The target is a bacterial cytoplasmic protein, or possibly one domain of it: MIVGVARAELSLPGARGLKDKRRLVKSLVERAQHRFRVSAAEIDHHDTWRRAAVGFACVSTSTRHAHEILSEIAGFVERQDEIVLMDFQVEIR

The starting binder is a nanobody: EVQLVESGGGLVQAGESLRLSCAASGSIANAIQAGWYRQPPGKQREGVAAIKSSGKTHYAESVKGRFAISKANAKNTVYLQMNSLRPEDTAVYYCKVLIEATNYWGQGTQVTVSS

Modelled complex:
């Protein structure tokens, strides 16, 4: 069993407050869960309205497939106009 | 595999400018993101600037209006123009590119700003 995990460090330069940040991050998390069938959640910077960290986890039978899923997620996050992907750290377990 | 080499660091006086370059050994045209990070003495590494694949740029609040990131895909090079430098900008500066799910990091270049 292979587990792929990623930590996405996000900047939200257009967020107008903590409520707006929560809306943007929740939307990202839910869309990623539905599109990629992965576990996802905001995992850090909860009290900072221009920053967020989001964790992703997937299960696979191969390291290559786990990397492919995480690569698709990175591209998805990058394409969000209101969110800047500042860092994307991957670990395969 | 992509290797990154930073250059352009050095010792300067407050108010001066430096231009950092990050040369990649391979194509960065398909990089999801490129960015600059810095590690001040005794502190954790922090994000400075990023450029998305769309060309949009983002900056840490402490450097907005003074620093400018750019990317020349034809030269496989990422740049950081640093103007109006301050002693608190003293750090090792690292280049990073994200290609698919992989981060590629440079080895860093020292920038020292004296008053």
């Amino acid at each position: 069993m292979i587990v792929g995990v990623a930590r996405a460090e996000l900047s939200l330069p257009g967020a107008r407050g903590l409520k707006d940040k929560r809306r943007l991050v929740k939307s990202l998390v839910e869309r990623a869960q539905h599109r990629f069938r992965v576990s996802a959640a905001e995992i850090d910077h909860h009290d900072t309205w221009r920053r967020a960290a989001v964790g992703f986890a997937c299960v696979s039978t191969s390291t290559r497939h786990a990397h492919e899923i995480l690569s698709e997620i990175a591209g998805f996050v990058e394409r969000q106009d209101e969110i800047v992907l500042m860092d994307f750290q991957v670990e395969i377990r | 595999e992509v290797q990154l080499v930073e250059s352009g660091g050095g010792l300067v006086q407050a108010g001066e400018s430096l231009r950092l370059s990050c040369a990649a050994s391979g194509s960065i045209a398909n990089a999801i993101q490129a960015g600059w990070y810095r590690q001040p003495p005794g502190k954790q590494r922090e994000g400075v600037a990023a450029i998305k694949s769309s060309g949009k740029t983002h900056y840490a609040e402490s450097v907005k209006g003074r620093f400018a990131i750019s990317k020349a895909n034809a030269k496989n090079t990422v740049y950081l123009q640093m103007n109006s430098l301050r002693p608190e900008d003293t750090a090792v500066y690292y280049c990073k590119v994200l290609i698919e799910a992989t981060n590629y990091w440079g080895q860093g270049t020292q920038v020292t700003v004296s008053s």

The site pairs a helical surface (target H67, L70, S71, A74, G75 and E78) with strand residues (target V84 through F88, and V90) and nearby loops. Numbering runs sequentially along each chain, with no antibody scheme. Every structure here, and every gain, loss or tie, comes from computation rather than measurement. Each mutant is compared with the parent sequence, the best design up to that point.

## S53Y/A101V

What do larger side chains in the binding loops CDR2 and CDR3 do? S53Y/A101V ranks worse. Neither it nor the starting design can be placed reliably on the target, so contacts cannot explain the loss.

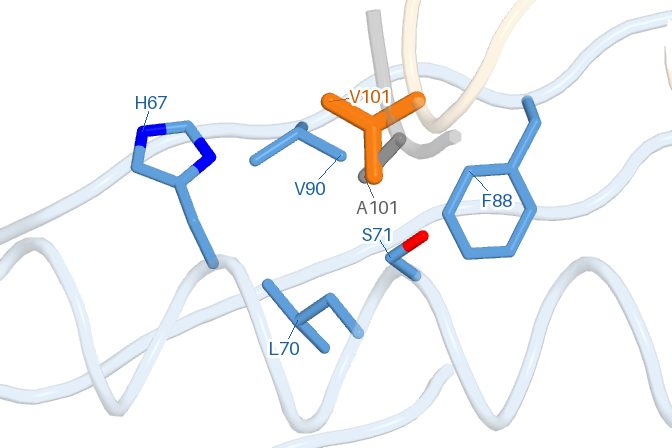
A101V near target H67, L70, S71 and F88, with the old side chain gray, the new one orange and the target's residues blue. Throughout, dashed lines are the polar contacts of just the one model drawn; some don't hold up in repeat predictions, and the text doesn't count them.

## S53K

Does a positive charge in CDR2 make a difference? S53K ranks about level with the parent sequence. The binding position is still uncertain, and serine stays.

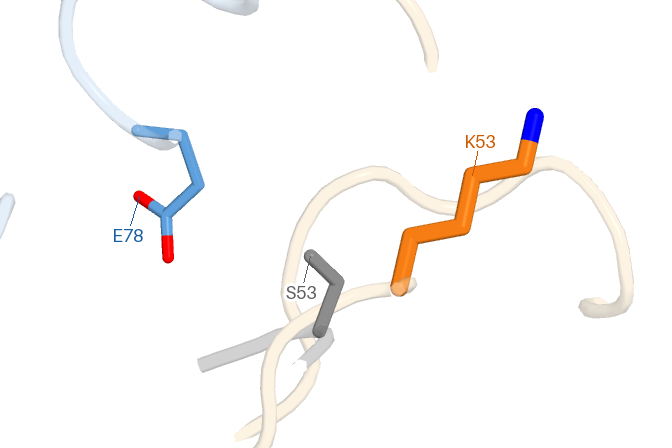
S53K with target E78.

## L98Y

How does an aromatic ring fare in place of a CDR3 leucine? L98Y comes out behind in the prediction. With no dependable structure for either complex, the cause is unclear.

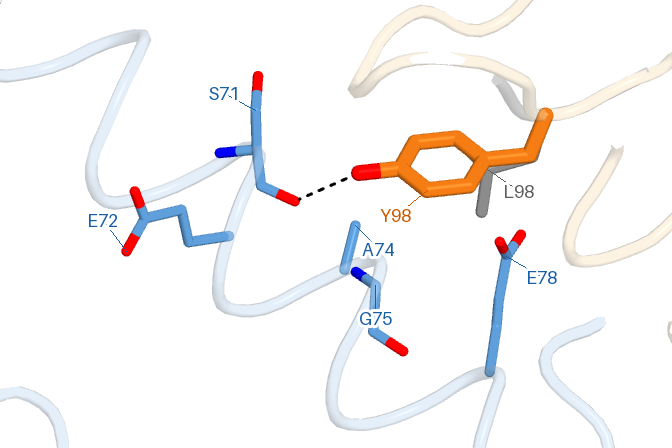
L98Y near target S71, A74, G75 and E78, with the old binder overlaid on the new pose.

## Q33N

What if a CDR1 glutamine is shortened by one carbon? With Q33N the modelled interface improves, and the nanobody now takes up a defined position. N33 rests against target E78 and hydrogen bonds to both that residue and the backbone of target L85. The shorter amide seems to have a suitable reach for linking helix and strand. Q33N joins the parent sequence.

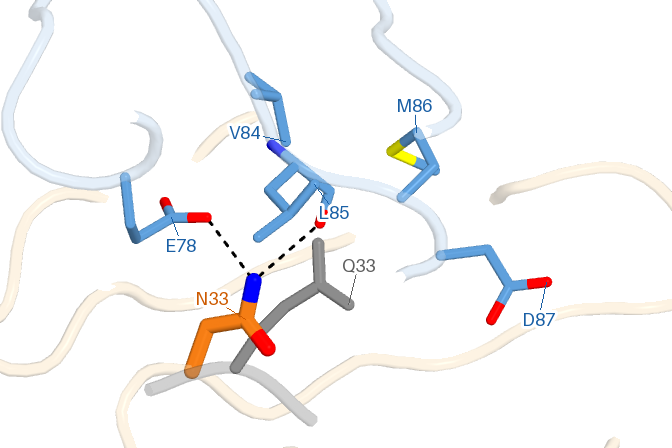
Q33N with target E78 and V84 through D87.

## I32L

Does the branching of the neighboring side chain matter? I32L leaves the ranking essentially unchanged. Isoleucine lies against target A74, G75 and E78, while leucine keeps A74 and G75 but loses E78. Either hydrophobic shape apparently covers these small helix residues well enough. I32 is retained.

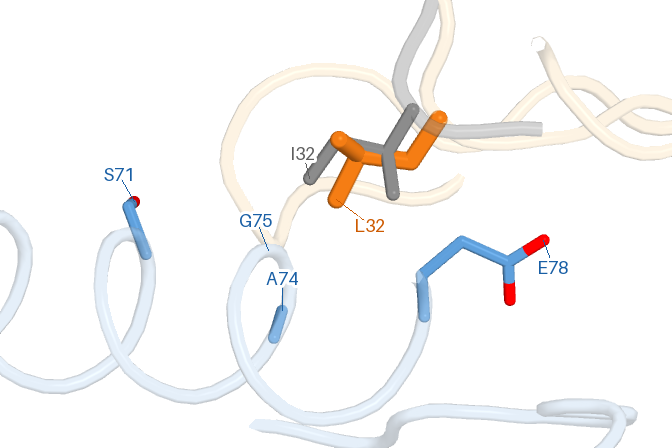
I32L beside target A74, G75 and E78.

## H58D/A101K

What happens when CDR2 gains an acid and CDR3 a base? H58D/A101K ranks far worse. In the parent sequence, H58 touches target V84, and A101 nestles among target H67, L70, S71 and F88, with its backbone hydrogen bonded to S71. The mutant has no reliable placement. A long, charged lysine may fit poorly in that partly hydrophobic space, though H58D could also be responsible.

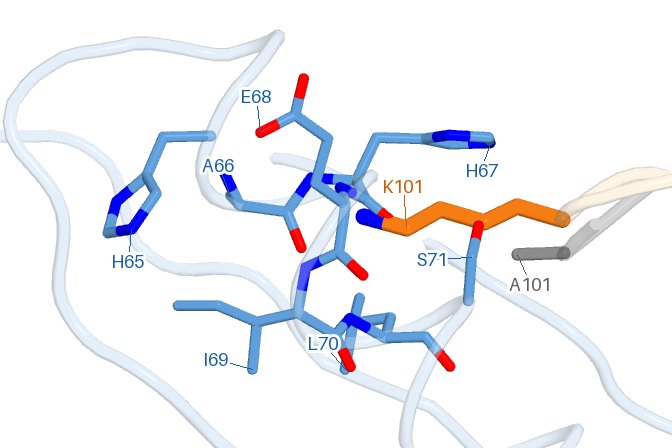
A101K with target H65 through S71, the mutant superimposed on the earlier design's pose.

## E100P

How does CDR3 respond to a proline? E100P is predicted to weaken binding. The glutamate only grazes target H67, S71 and A74, yet with proline the pose becomes uncertain. Proline restricts the backbone, which may disturb how the loop presents the adjacent A101.

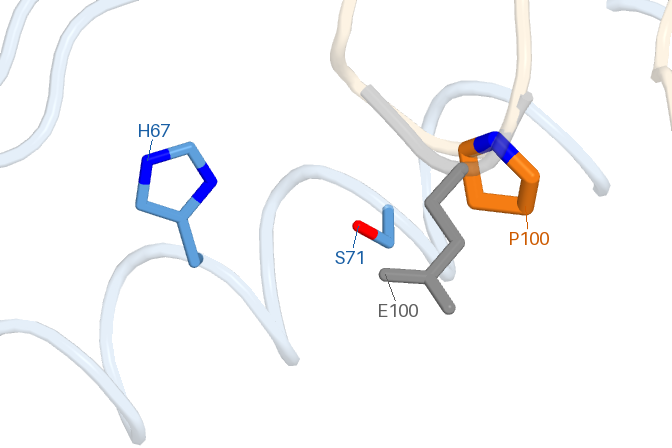
E100P near target H67 and S71.

## N33V

Can a hydrophobic side chain stand in for the CDR1 asparagine? N33V ranks worse. Valine's side chain cannot make the hydrogen bonds to target E78 and the target L85 backbone, a likely reason the binder no longer settles into a clear position.

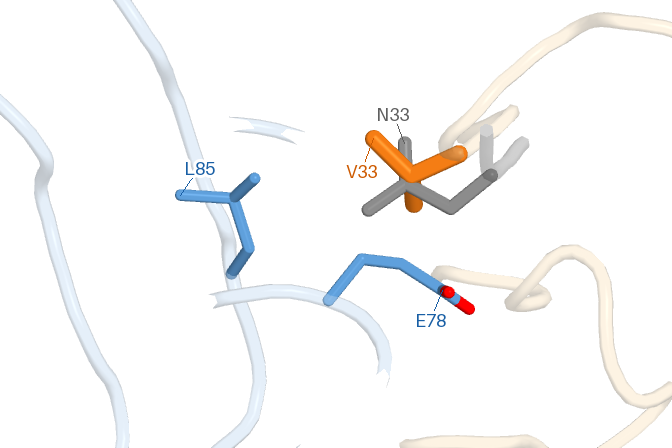
N33V with target E78 and L85.

## K96P

What does proline do near the start of CDR3? The modelled interface deteriorates with K96P. Lysine hydrogen bonds to the backbone of target M86, whereas the mutant cannot be placed with confidence. Losing that bond and constraining the binder's own backbone could both contribute.

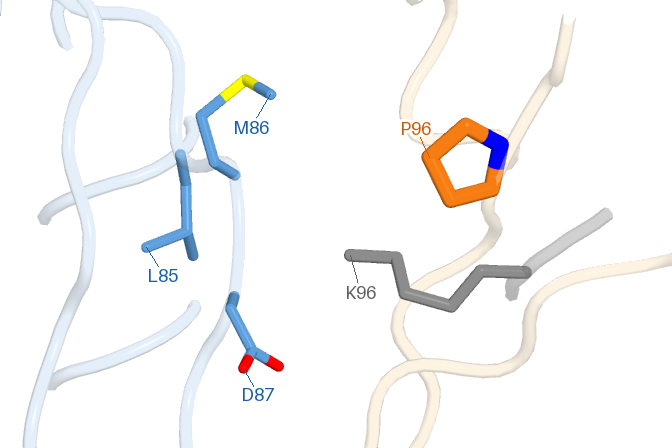
K96P beside target L85, M86 and D87.

## K52R

Are lysine and arginine interchangeable in CDR2? K52R falls behind in the prediction. K52 lies against target E78 and hydrogen bonds to the backbones of target E78 and I83. Arginine keeps the charge but yields no dependable pose, suggesting that lysine's compact tip suits these backbone oxygens better than a broad, flat group.

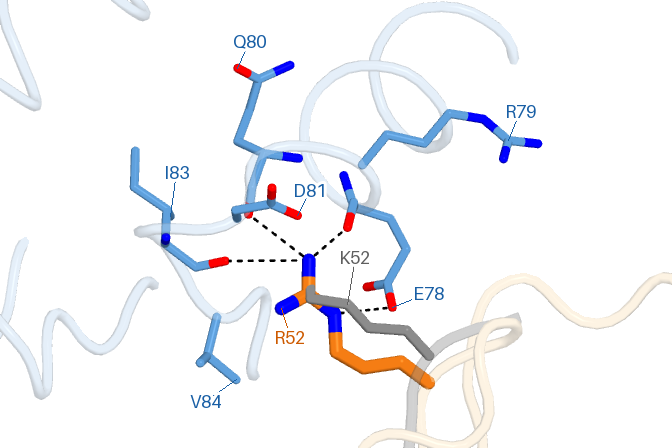
K52R with target E78, Q80, I83 and V84.

## N103E

What comes of replacing a CDR3 asparagine with glutamate? N103E ranks far better. Asparagine hydrogen bonds to target D87 and the backbone of target F88. Glutamate keeps the backbone bond, gives up the one to D87 and packs against both residues. Elsewhere, binder K52 gains contact with target V84, and binder T102 gains a hydrogen bond to target H67.

Putting a negative charge close to target D87 would normally be a cost, so the added packing and the new contacts elsewhere presumably outweigh it. N103E is carried forward alongside Q33N.

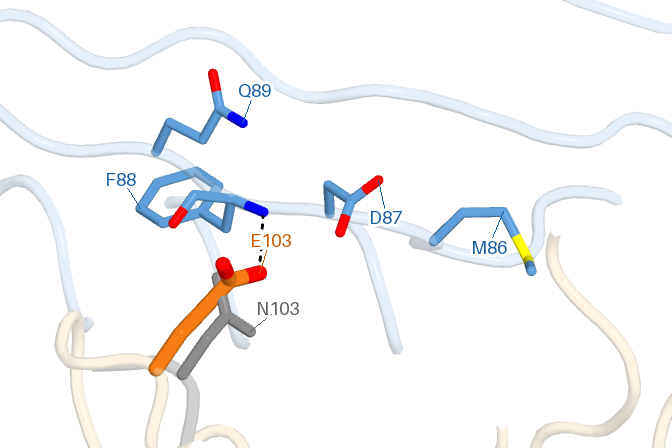
N103E along target M86, D87, F88 and Q89.

## K52Y

Could tyrosine take over from the CDR2 lysine? K52Y is predicted to weaken binding sharply. In this parent sequence, K52 hydrogen bonds to the backbones of target E78, Q80 and I83 and touches target E78 and V84. A neutral, bulky ring is unlikely to reproduce that arrangement, and the mutant's position is unresolved.

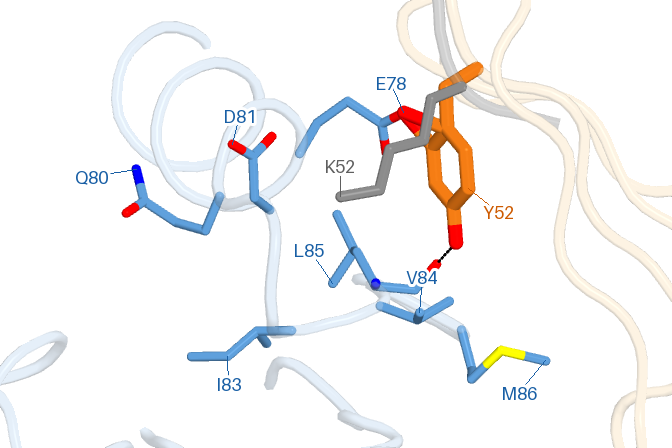
K52Y among target E78, Q80, I83 and V84.

## A101F

How does phenylalanine compare with alanine in CDR3? A101F comes out far behind in the prediction. Alanine's fit among target H67, L70, S71 and F88 gives way to an uncertain pose. This mutation is made alone, so it offers the clearest sign that the space may be too tight for a large side chain, even a hydrophobic one.

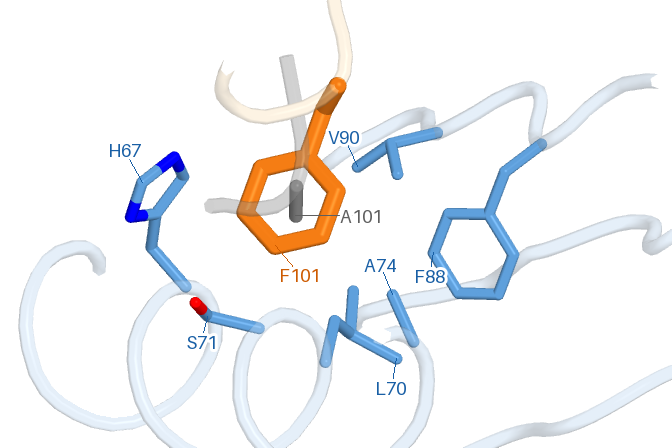
A101F with target H67, L70, S71 and F88.

## S53N/E100G

What about asparagine in CDR2 together with glycine in CDR3? S53N/E100G comes out ahead in the prediction. Position 53 has no persistent target contact before or after. E100 leans on target S71, while G100 only brushes target S71 and A74, so the contacts do not explain the gain. Glycine might let the loop relax, but neither mutation can be credited separately. Both enter the parent sequence.

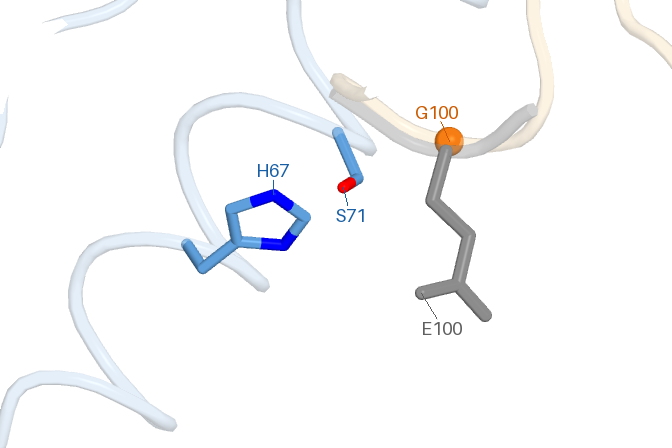
E100G near target H67 and S71.

## E103D

Does the length of the acid at position 103 matter? With E103D the modelled interface deteriorates greatly. Glutamate packs against target D87 and F88 and bonds to the F88 backbone, while aspartate leaves no trustworthy pose. It may keep the repulsion from target D87 without the reach to compensate. The original asparagine is similarly short, but uncharged.

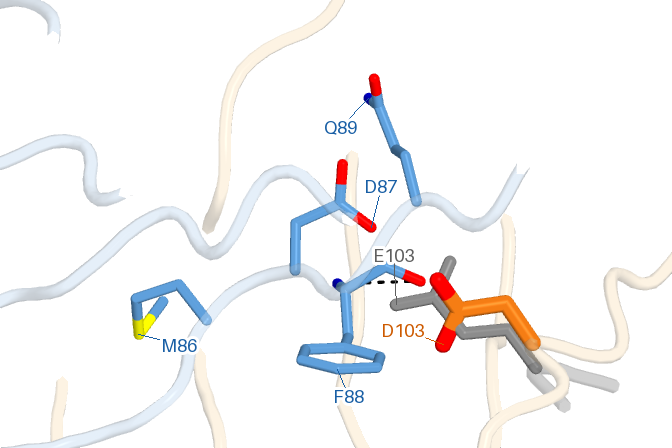
E103D beside target D87 and F88.

## K52E

What follows from reversing the charge at position 52? K52E ranks far worse. Lysine now forms a salt bridge with target E78 as well as bonding to the backbones of target E78, Q80 and I83. Glutamate cannot donate those hydrogen bonds and would probably repel target E78, consistent with the loss of a defined pose.

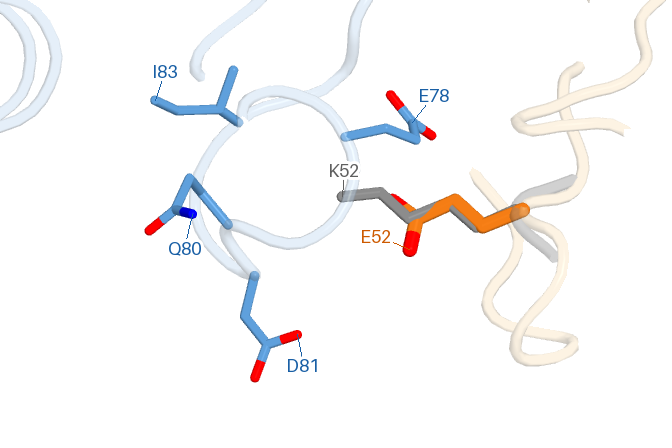
K52E near target E78, Q80, D81 and I83, with the mutant overlaid on the earlier design's pose.

## N33I/A101P

How do isoleucine in CDR1 and proline in CDR3 fare together? N33I/A101P is predicted to weaken binding greatly, and its placement is unclear. Isoleucine lacks the amide that bonds to target E78 and L85, while proline could upset the backbone bond from position 101 to target S71. Their effects cannot be separated here.

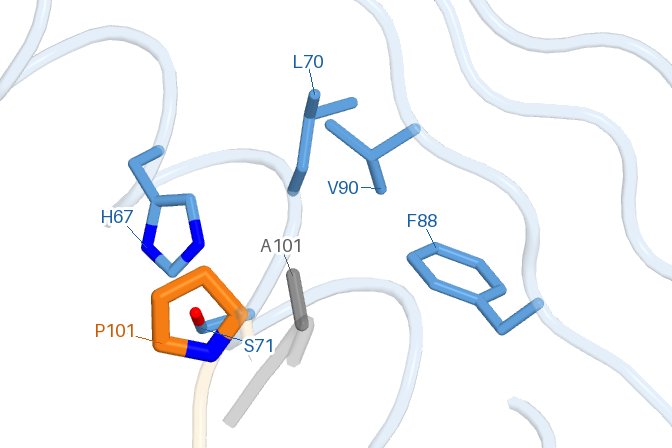
A101P with target H67, L70, S71 and F88, the mutant set onto the earlier design's pose.

## N33D

What if position 33 keeps its shape but becomes acidic? N33D ranks far worse and gives no reliable pose. Aspartate lacks asparagine's hydrogen bond donor for target E78 and the target L85 backbone, and it would bring a negative charge next to E78. Shape alone appears insufficient.

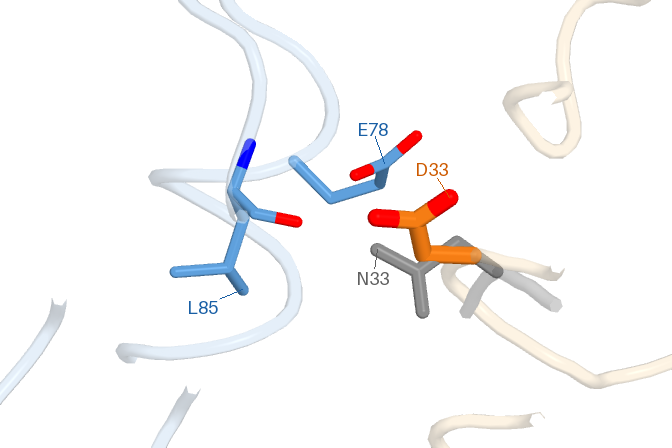
N33D with target E78 and L85.

## What this target wants

The best design carries Q33N/S53N/E100G/N103E: EVQLVESGGGLVQAGESLRLSCAASGSIANAINAGWYRQPPGKQREGVAAIKNSGKTHYAESVKGRFAISKANAKNTVYLQMNSLRPEDTAVYYCKVLIGATEYWGQGTQVTVSS

It ranks far better than the start, and its predicted interface is moderately confident.

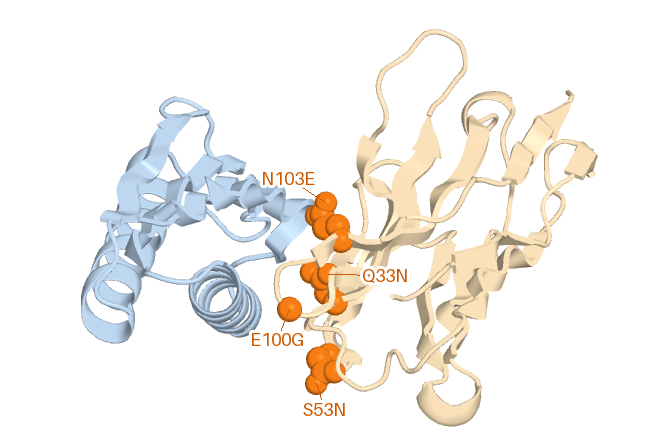
The whole final complex, with the target pale blue, the binder pale orange and the side chains that differ from the start as orange spheres.

Around target E78, the predictions favor hydrogen bond donors of a particular size. Asparagine at binder position 33 links that acid to the target L85 backbone, and lysine at 52 pairs with its charge while bonding to nearby backbone oxygens. Beside them, either isoleucine or leucine at 32 covers target A74 and G75.

Along the strand, the predictions favor glutamate at binder position 103, despite the like charge on target D87. Binder K96 forms a salt bridge with that same aspartate and, like framework Y37, bonds to the target M86 backbone. Binder L98 packs against target L85 and F88, and binder H58 against target V84. Where target H67, L70 and S71 meet F88, a small alanine at binder position 101 is preferred, with T102 bonding to target H67. Binder N53 and G100 are favored as a pair, though they make little direct contact.

The changes to avoid, by these predictions, are added bulk at 101, hydrophobic or acidic residues at 33, a shorter acid at 103, proline at 96 or 100, and replacing the lysine at 52, even with arginine.